An aspartate on a loop between helices stands out among the mostly uncharged residues of this binding site. The target is a contact-dependent growth inhibition system immunity protein from Brenneria, and the binder is a nanobody. No design here has been made or tested, so all structures and binding effects are predictions.

Target: MFSRLIPLWAKSNKQKYSSVKTLIGVFFGPDYDIFGQDINEIMINYTSTVNDASRAILRDQLNALLDIQDDAELDSIMSELAENQFRPEPWGETWRSYLSKIKNYLV

Starting nanobody: QVQLQESGGGLVQAGGSLRLSCAASGNIESILFLGWYRQAPGKEREFVAAISTNGRAFYADSVKGRFTISRDNAKNTVYLQMNSLKPEDTAVYYCASVNHRYWGQGTQVTVSS

In silico complex, binder last:
Amino acid sequence: MFSRLIPLWAKSNKQKYSSVKTLIGVFFGPDYDIFGQDINEIMINYTSTVNDASRAILRDQLNALLDIQDDAELDSIMSELAENQFRPEPWGETWRSYLSKIKNYLV
Amino acid sequence: QVQLQESGGGLVQAGGSLRLSCAASGNIESILFLGWYRQAPGKEREFVAAISTNGRAFYADSVKGRFTISRDNAKNTVYLQMNSLKPEDTAVYYCASVNHRYWGQGTQVTVSS
Repeated sequence: MFSRLIPLWAKSNKQKYSSVKTLIGVFFGPDYDIFGQDINEIMINYTSTVNDASRAILRDQLNALLDIQDDAELDSIMSELAENQFRPEPWGETWRSYLSKIKNYLV
Repeated sequence: QVQLQESGGGLVQAGGSLRLSCAASGNIESILFLGWYRQAPGKEREFVAAISTNGRAFYADSVKGRFTISRDNAKNTVYLQMNSLKPEDTAVYYCASVNHRYWGQGTQVTVSS
């Protein structure tokens, strides 16, 4: 089944939140410092690299994640998406505060 | 599945130039940045340069002004033009995605004094 034809209830977290996974893996990945020293600089480079449609898709996925009320559930999903390579705590954030900050760069 | 194939490595005298190529094939739509990494004997692998699908380029400080990364989207090929080469540029050069998910086999660059 092609991903475009799979109903939302059947999608894995990596499929459902693919734009969030890409953001974390590329811009907050092992070479994050080529994009900036903090979340602000990194997000400026993200928004300069992708188009309006991509930014809108990312915003929708961030909203879906932020709608999850249970912080333990959110942590589990985000740990899966980050593949245990990124954590928000060394950046002074929680997953919820990190996602909220990212969302503020998207219009 | 993505395949990355490097070419263009070789032996060159200090002060010389080489151009590396990286041909990408497969499901490349998901790769926002392709770049070059290098690893000298006994050293850790290090970032060299990367370029996005829309042409934004980033360079390590050690190569800035000497190396130029470029991209031919029609050929799905990324190039690294290396000028003013120094013996300390000697390494295996790898084409890779910036998230480190996909790697080429590497091409040897040797700069003799």

Numbering runs sequentially along each chain and follows no antibody scheme. Every substitution is in the binder, and each trial builds on and is compared with the running best, initially the starting nanobody.

## Trial 1: S52Y

Q: S52 in CDR2 only grazes target T49. What does the much larger side chain of S52Y do?

A: Predicted binding is weaker. The tyrosine rests against target T49 and V50, but binder L32 loses target F27 and binder F33 loses T49. The ring may be displacing its CDR1 neighbours.

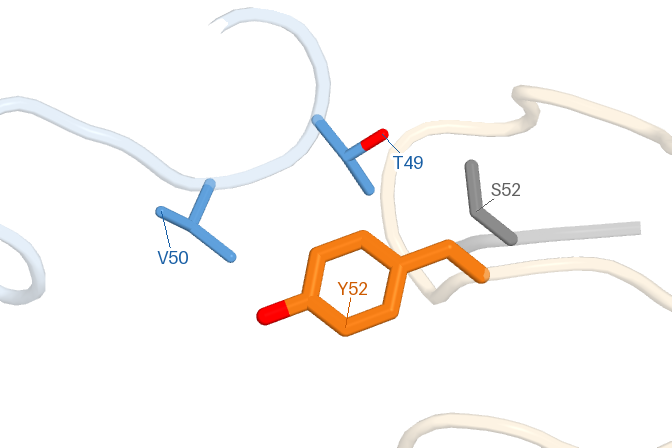
S52Y, with the old side chain in gray, the new one in orange and target T49 and V50 in blue. The close-ups each come from a single predicted structure, whose polar contacts are dashed; a bond that most other predictions lack is treated as absent in the text.

## Trial 2: S52D

Q: How does S52D, which adds a negative charge where the serine brushes target T49, compare?

A: It underperforms in silico. The aspartate lies against T49 without gaining a charged partner, so the cost of shedding water may go unpaid. S52 stays.

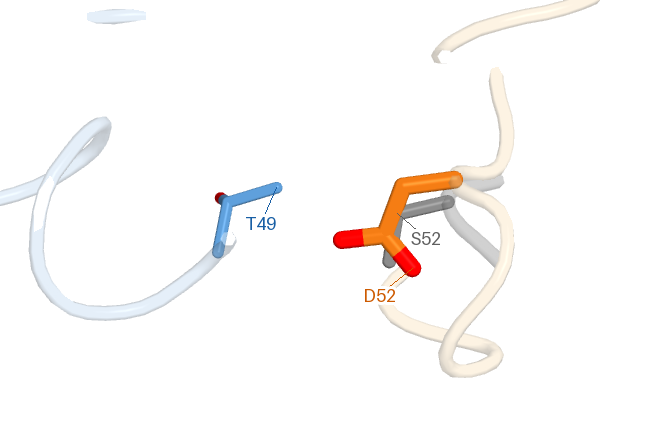
S52D beside target T49.

## Trial 3: N99H/R101T

Q: In CDR3, N99 touches target V26, while R101 forms a salt bridge with target E83 and sits near the like-charged K21. What follows from N99H/R101T?

A: Predicted affinity is lower. H99 still meets V26, but T101 has no lasting contact. Losing the salt bridge may outweigh relief from repulsion, although the histidine could also be responsible.

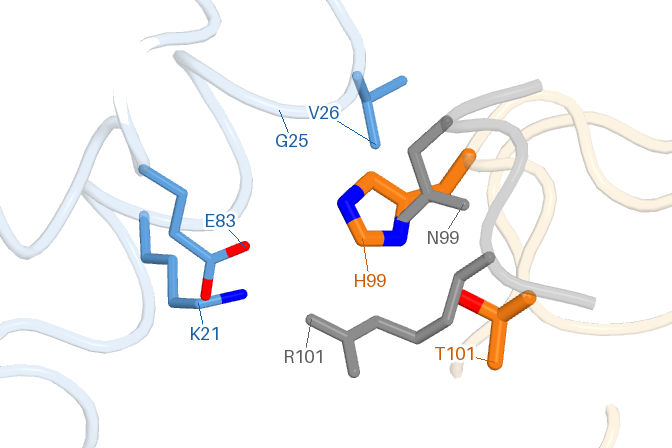
N99H/R101T with target K21, G25, V26 and E83.

## Trial 4: F58Y/V98A

Q: F58 in CDR2 lies against target I34, F35 and N45, and V98 in CDR3 also meets F35. How does F58Y/V98A fare?

A: Predicted binding is greatly reduced, and the binder cannot be placed reliably, so its contacts offer no explanation. Adding a hydroxyl or trimming a side chain could each disturb this hydrophobic patch.

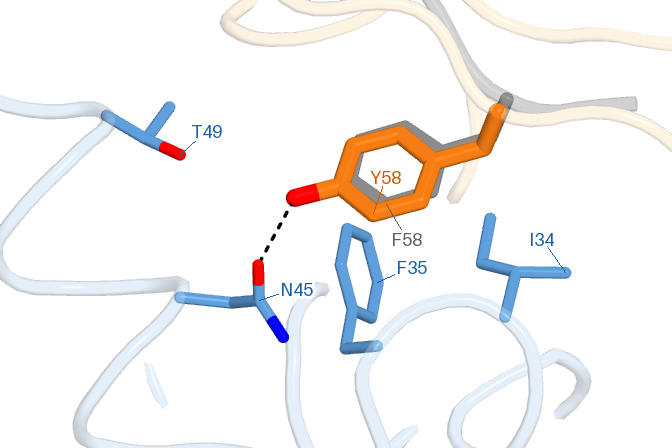
F58Y with target I34, F35, N45 and T49.

## Trial 5: F58L/N99I

Q: F58L/N99I replaces the ring on target I34, F35 and N45 and the amide on target V26 with aliphatic groups. What is the effect?

A: The pair is computed to be strongly unfavorable. Again no trustworthy bound arrangement emerges. Both this trial and the previous one alter F58, which casts suspicion on that change without isolating it.

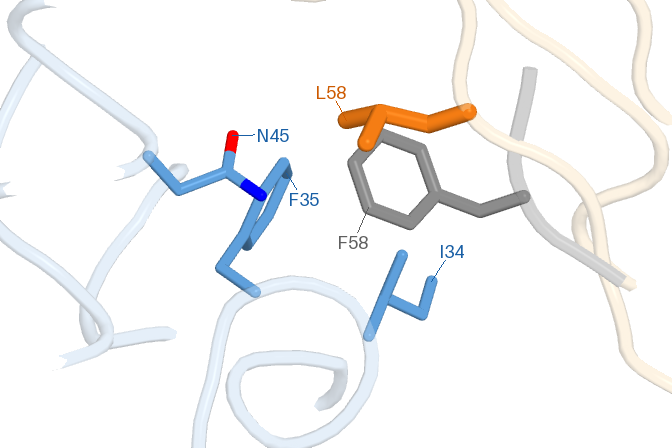
F58L with target I34, F35 and N45.

## Trial 6: H100R

Q: H100 in CDR3 leans on target P30 and hydrogen bonds to D31, the loop aspartate. What does H100R bring?

A: Predicted binding is improved, and H100R enters the running best. The arginine keeps the P30 contact and forms a salt bridge with D31. Its dependable positive charge probably suits the carboxylate better than a mostly neutral histidine does.

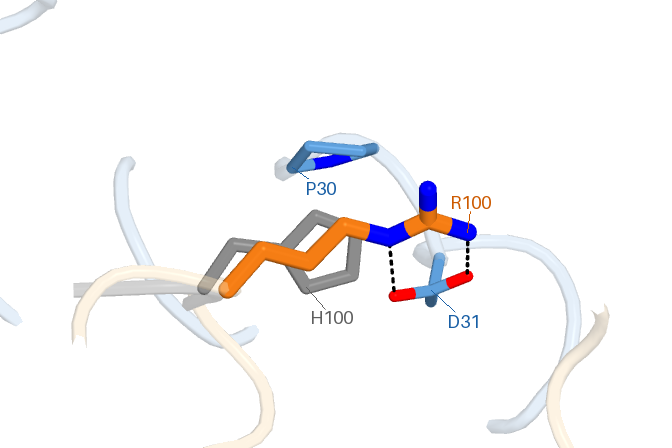
H100R with target P30 and D31.

## Trial 7: A57T

Q: A57 in CDR2 makes no consistent contact with the target. Does A57T matter?

A: Predicted binding is essentially unchanged, and the substitution is not kept. Despite small contact gains elsewhere, the threonine also stays clear of the target, which likely explains the result.

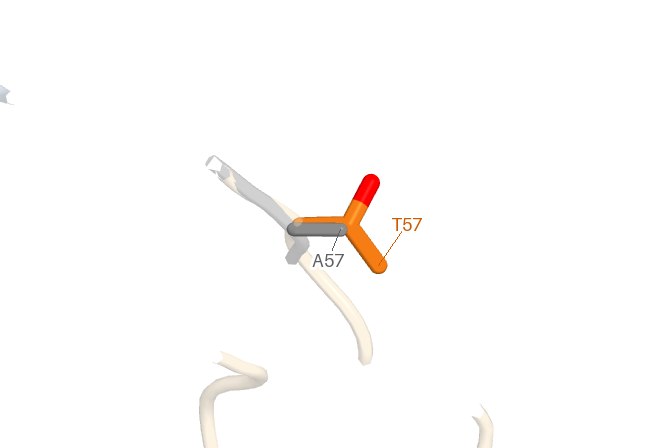
A57T, with no target residue near enough to draw.

## Trial 8: L32I/R100Q

Q: L32 in CDR1 touches target F27 and T49, and binder R100 engages target P30 and D31. What happens with L32I/R100Q?

A: Predicted binding is reduced. I32 meets target T22 in place of F27 and T49, while Q100 keeps P30 but offers D31 only a hydrogen bond. The shifted packing, the missing charge or both may be the cause.

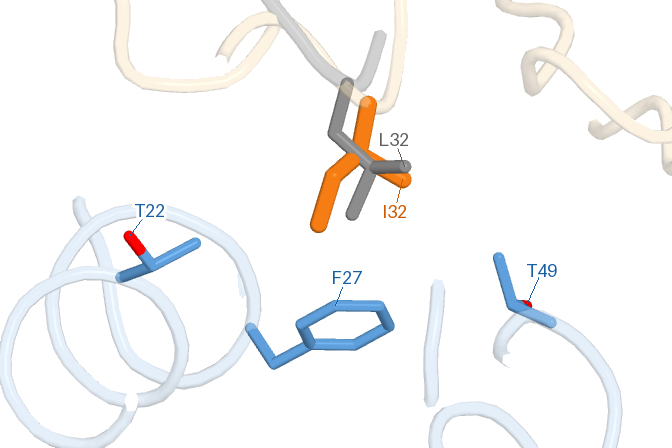
L32I with target T22, F27 and T49.

## Trial 9: F33Y

Q: F33 in CDR1 sits among target V26, F27, F35 and T49. What does the added hydroxyl of F33Y do?

A: Predicted affinity stays about level, so the running best keeps F33. The tyrosine hydrogen bonds to T49 but leaves V26, and binder N54 trades its bond to the T49 backbone for one to that of target S48. Gains and losses plausibly cancel.

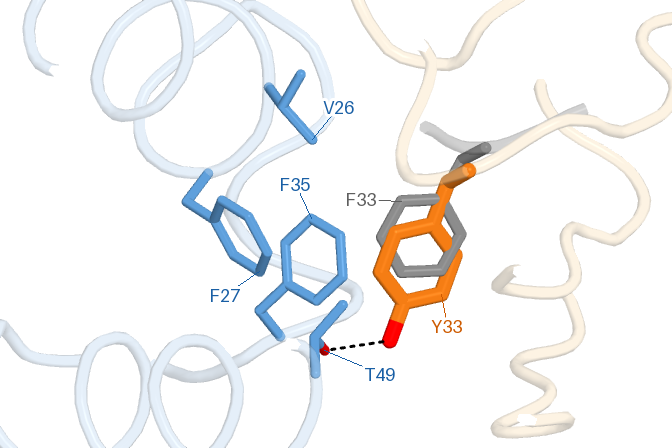
F33Y among target V26, F27, F35 and T49.

## Trial 10: N54T/V98M

Q: N54 in CDR2 hydrogen bonds to the backbone of target T49, and binder V98 touches target F35. How does N54T/V98M compare?

A: It outperforms the running best in silico, and both substitutions carry forward. T54 keeps the backbone bond and M98 still meets F35. The longer, flexible methionine may fill the hydrophobic patch better, but neither substitution is tried alone.

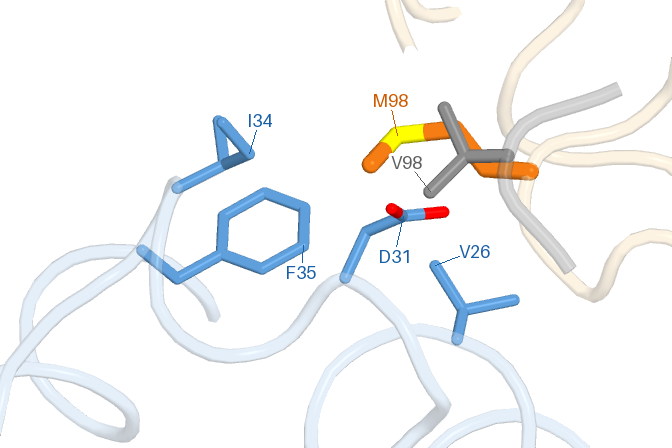
V98M with target V26, D31, I34 and F35.

## Trial 11: T54I/R56A

Q: In CDR2, T54 bonds to the backbone of target T49, while R56 hydrogen bonds to target N45 and rests on S48. What comes of T54I/R56A?

A: The pair is computed to be unfavorable. I54 touches target T49 and V50, and A56 touches T49, but both hydrogen bonds disappear. Nonpolar contact seems a poor replacement along this polar end of the helix.

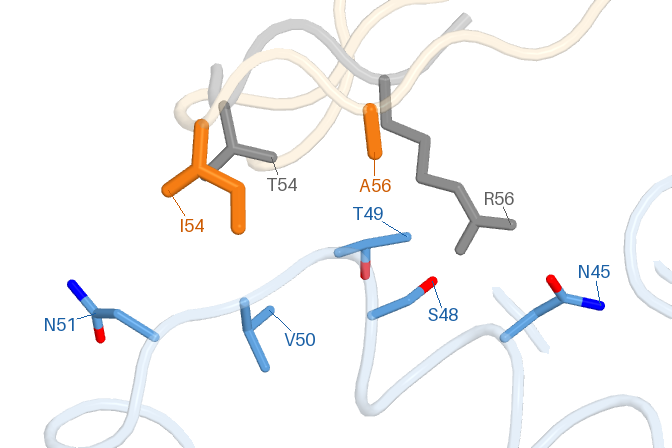
T54I/R56A with target N45, S48, T49, V50 and N51.

## Trial 12: S30T/T54G

Q: S30 in CDR1 has no stable partner, and binder T54 bonds to the backbone of target T49. What does S30T/T54G change?

A: Predicted binding is about the same, and the running best stands. Neither new residue holds a target contact. The bond from position 54 therefore looks dispensable, hinting that the previous loss comes from removing R56 or adding the bulkier isoleucine.

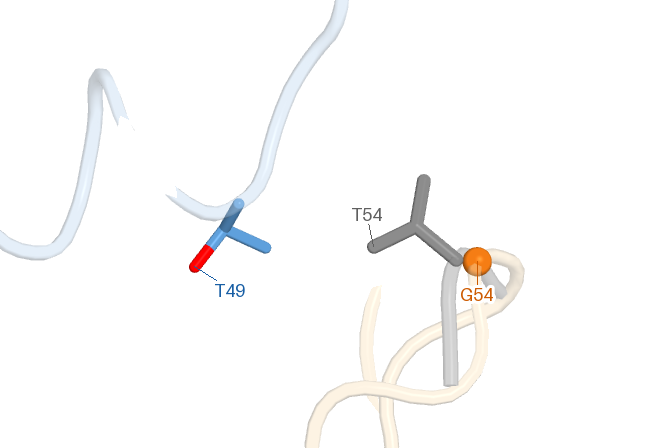
T54G beside target T49.

## Trial 13: F33L/R101E

Q: Binder F33 contacts target V26, F27, F35 and T49, and binder R101 pairs with target E83 while lying near K21. How does F33L/R101E fare?

A: Predicted affinity is higher, and both substitutions join the running best. L33 keeps F27, F35 and T49, and E101 just reaches K21. Binder L32, R56 and N99 gain contacts with target T22, S48 and V26, respectively. A smaller residue at 33 may let the loops settle closer, and the charge reversal may ease repulsion from K21, but their shares are not separated.

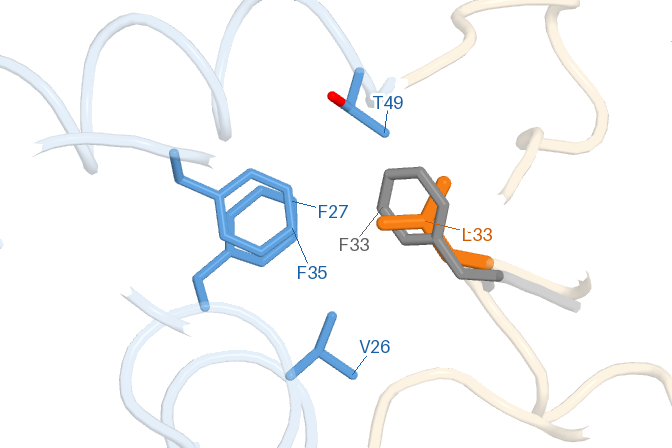
F33L among target V26, F27, F35 and T49.

## Trial 14: L33Y

Q: Binder L33 nestles against target F27, F35 and T49. What happens when L33Y puts a ring back?

A: Predicted binding is much weaker. The tyrosine reaches the same residues, but binder T54 and R56 lose their hydrogen bonds to target T49 and N45, suggesting that the ring crowds CDR2. Since tyrosine roughly matches phenylalanine in trial 9, leucine probably fits better than either.

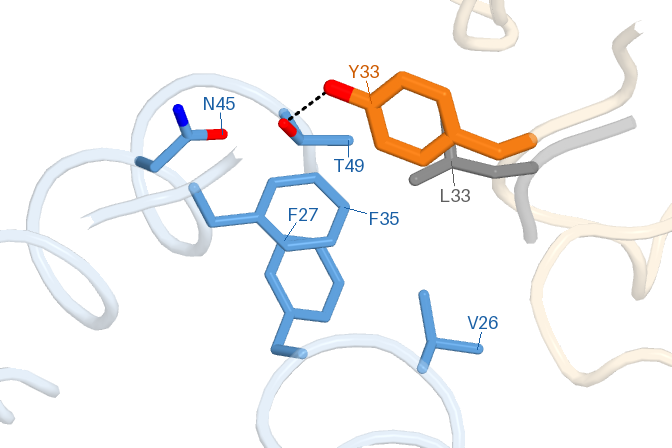
L33Y with target V26, F27, F35, N45 and T49.

## Trial 15: L33Y/R56K

Q: Binder L33 meets target F27, F35 and T49, while binder R56 lies on T49 and hydrogen bonds to target N45 and S48. What does L33Y/R56K do?

A: It underperforms by a wide margin in silico. Y33 hydrogen bonds to T49 but trades F35 for target V26, and K56 makes neither of the arginine's bonds. A new salt bridge between binder E101 and target K21 evidently cannot compensate. L33Y is costly alone, so the lysine's share is unclear.

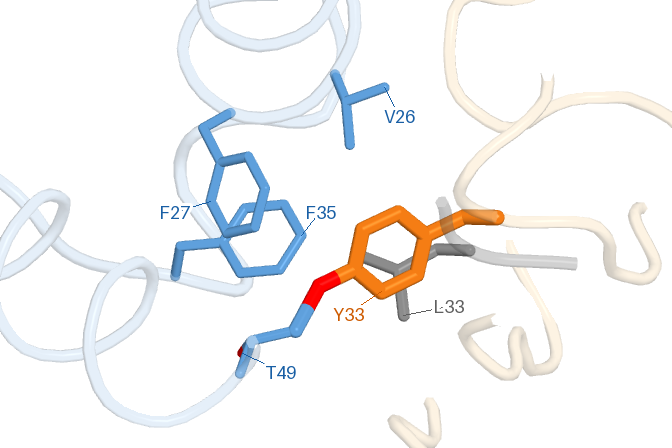
L33Y among target V26, F27, F35 and T49.

## Trial 16: F58Q

Q: Binder F58 covers target I34, F35 and N45. How does the polar amide of F58Q compare?

A: Predicted affinity is far lower. The glutamine still touches I34 and F35 and hydrogen bonds to N45, but binder M98 loses I34, and binder T54 and R56 lose their contacts with target T49. The phenyl ring likely supplies a broad nonpolar face that a hydrogen bond cannot replace.

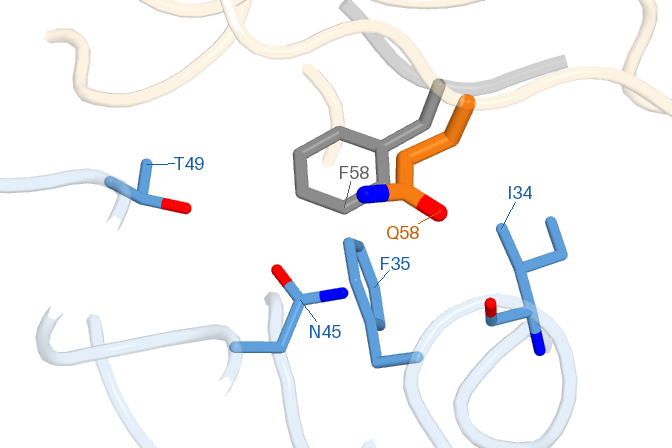
F58Q with target I34, F35, N45 and T49.

## Trial 17: S30D/L33Y

Q: Binder S30 has no regular contact, and binder L33 touches target F27, F35 and T49. What results from S30D/L33Y?

A: Predicted binding is sharply reduced. D30 only skims target T22. Y33 keeps the leucine's partners and hydrogen bonds to T49, but binder R56 slips off T49 and binder M98 off target I34. As in trial 14, the tyrosine's bulk could account for the loss.

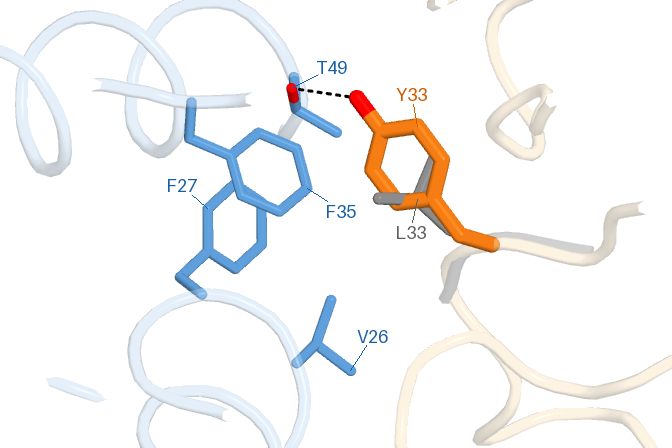
L33Y beside target V26, F27, F35 and T49.

## Trial 18: S30Q/N99W

Q: Binder S30 lacks a steady partner, while binder N99 rests on target G25 and V26. What is the effect of S30Q/N99W?

A: The pair is computed to be highly unfavorable. Q30 finds no partner either, and W99 keeps G25 but loses V26. Tryptophan may be too large to sit against this helix, though its effect is not isolated.

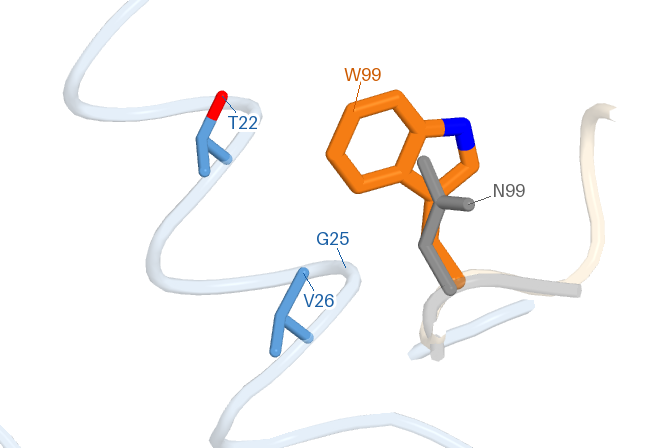
N99W with target T22, G25 and V26.

## The overall best

The design from trial 13 is the overall best. It carries F33L/N54T/V98M/H100R/R101E, its interface is modelled with confidence, and its predicted binding is much stronger than that of the starting nanobody.

Final nanobody: QVQLQESGGGLVQAGGSLRLSCAASGNIESILLLGWYRQAPGKEREFVAAISTTGRAFYADSVKGRFTISRDNAKNTVYLQMNSLKPEDTAVYYCASMNREYWGQGTQVTVSS

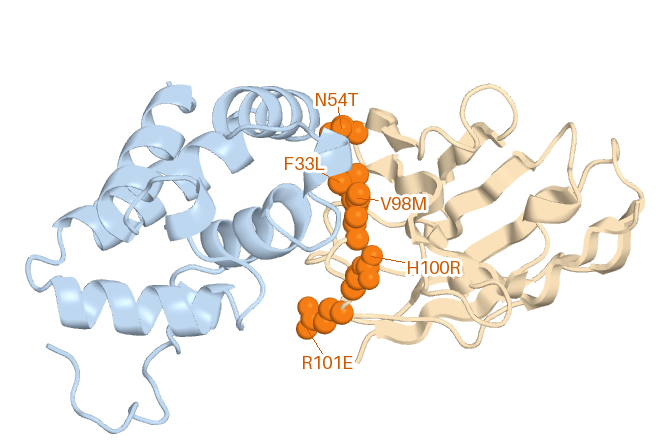
The whole final complex, with the target in pale blue, the binder in pale orange and the side chains that differ from the start as orange spheres.

## What this target wants

The predictions favor a closely fitted hydrophobic centre over target V26, F27, I34 and F35. In the binder, that means phenylalanine at 58 and leucine at 33, supported by L32, framework F47 and M98, although the methionine's benefit is seen only together with N54T.

Around that centre, they favor matched polar partners. The clearest is arginine at binder position 100 for target D31, which also hydrogen bonds to framework Y37. Binder R56 serves target N45 and S48, and the compact binder N99 fits against target G25 and V26. Glutamate at 101 is favored in combination with F33L, while positions 54 and 57 appear to tolerate small side chains.

The predictions argue against tyrosine in place of binder L33, glutamine at 58, and tyrosine or aspartate at 52. With less certainty, because the substitutions come in pairs, they also discourage removing R56 or R100 and enlarging residue 99. On this surface, an added hydrogen bond does not appear to repay disturbed hydrophobic packing.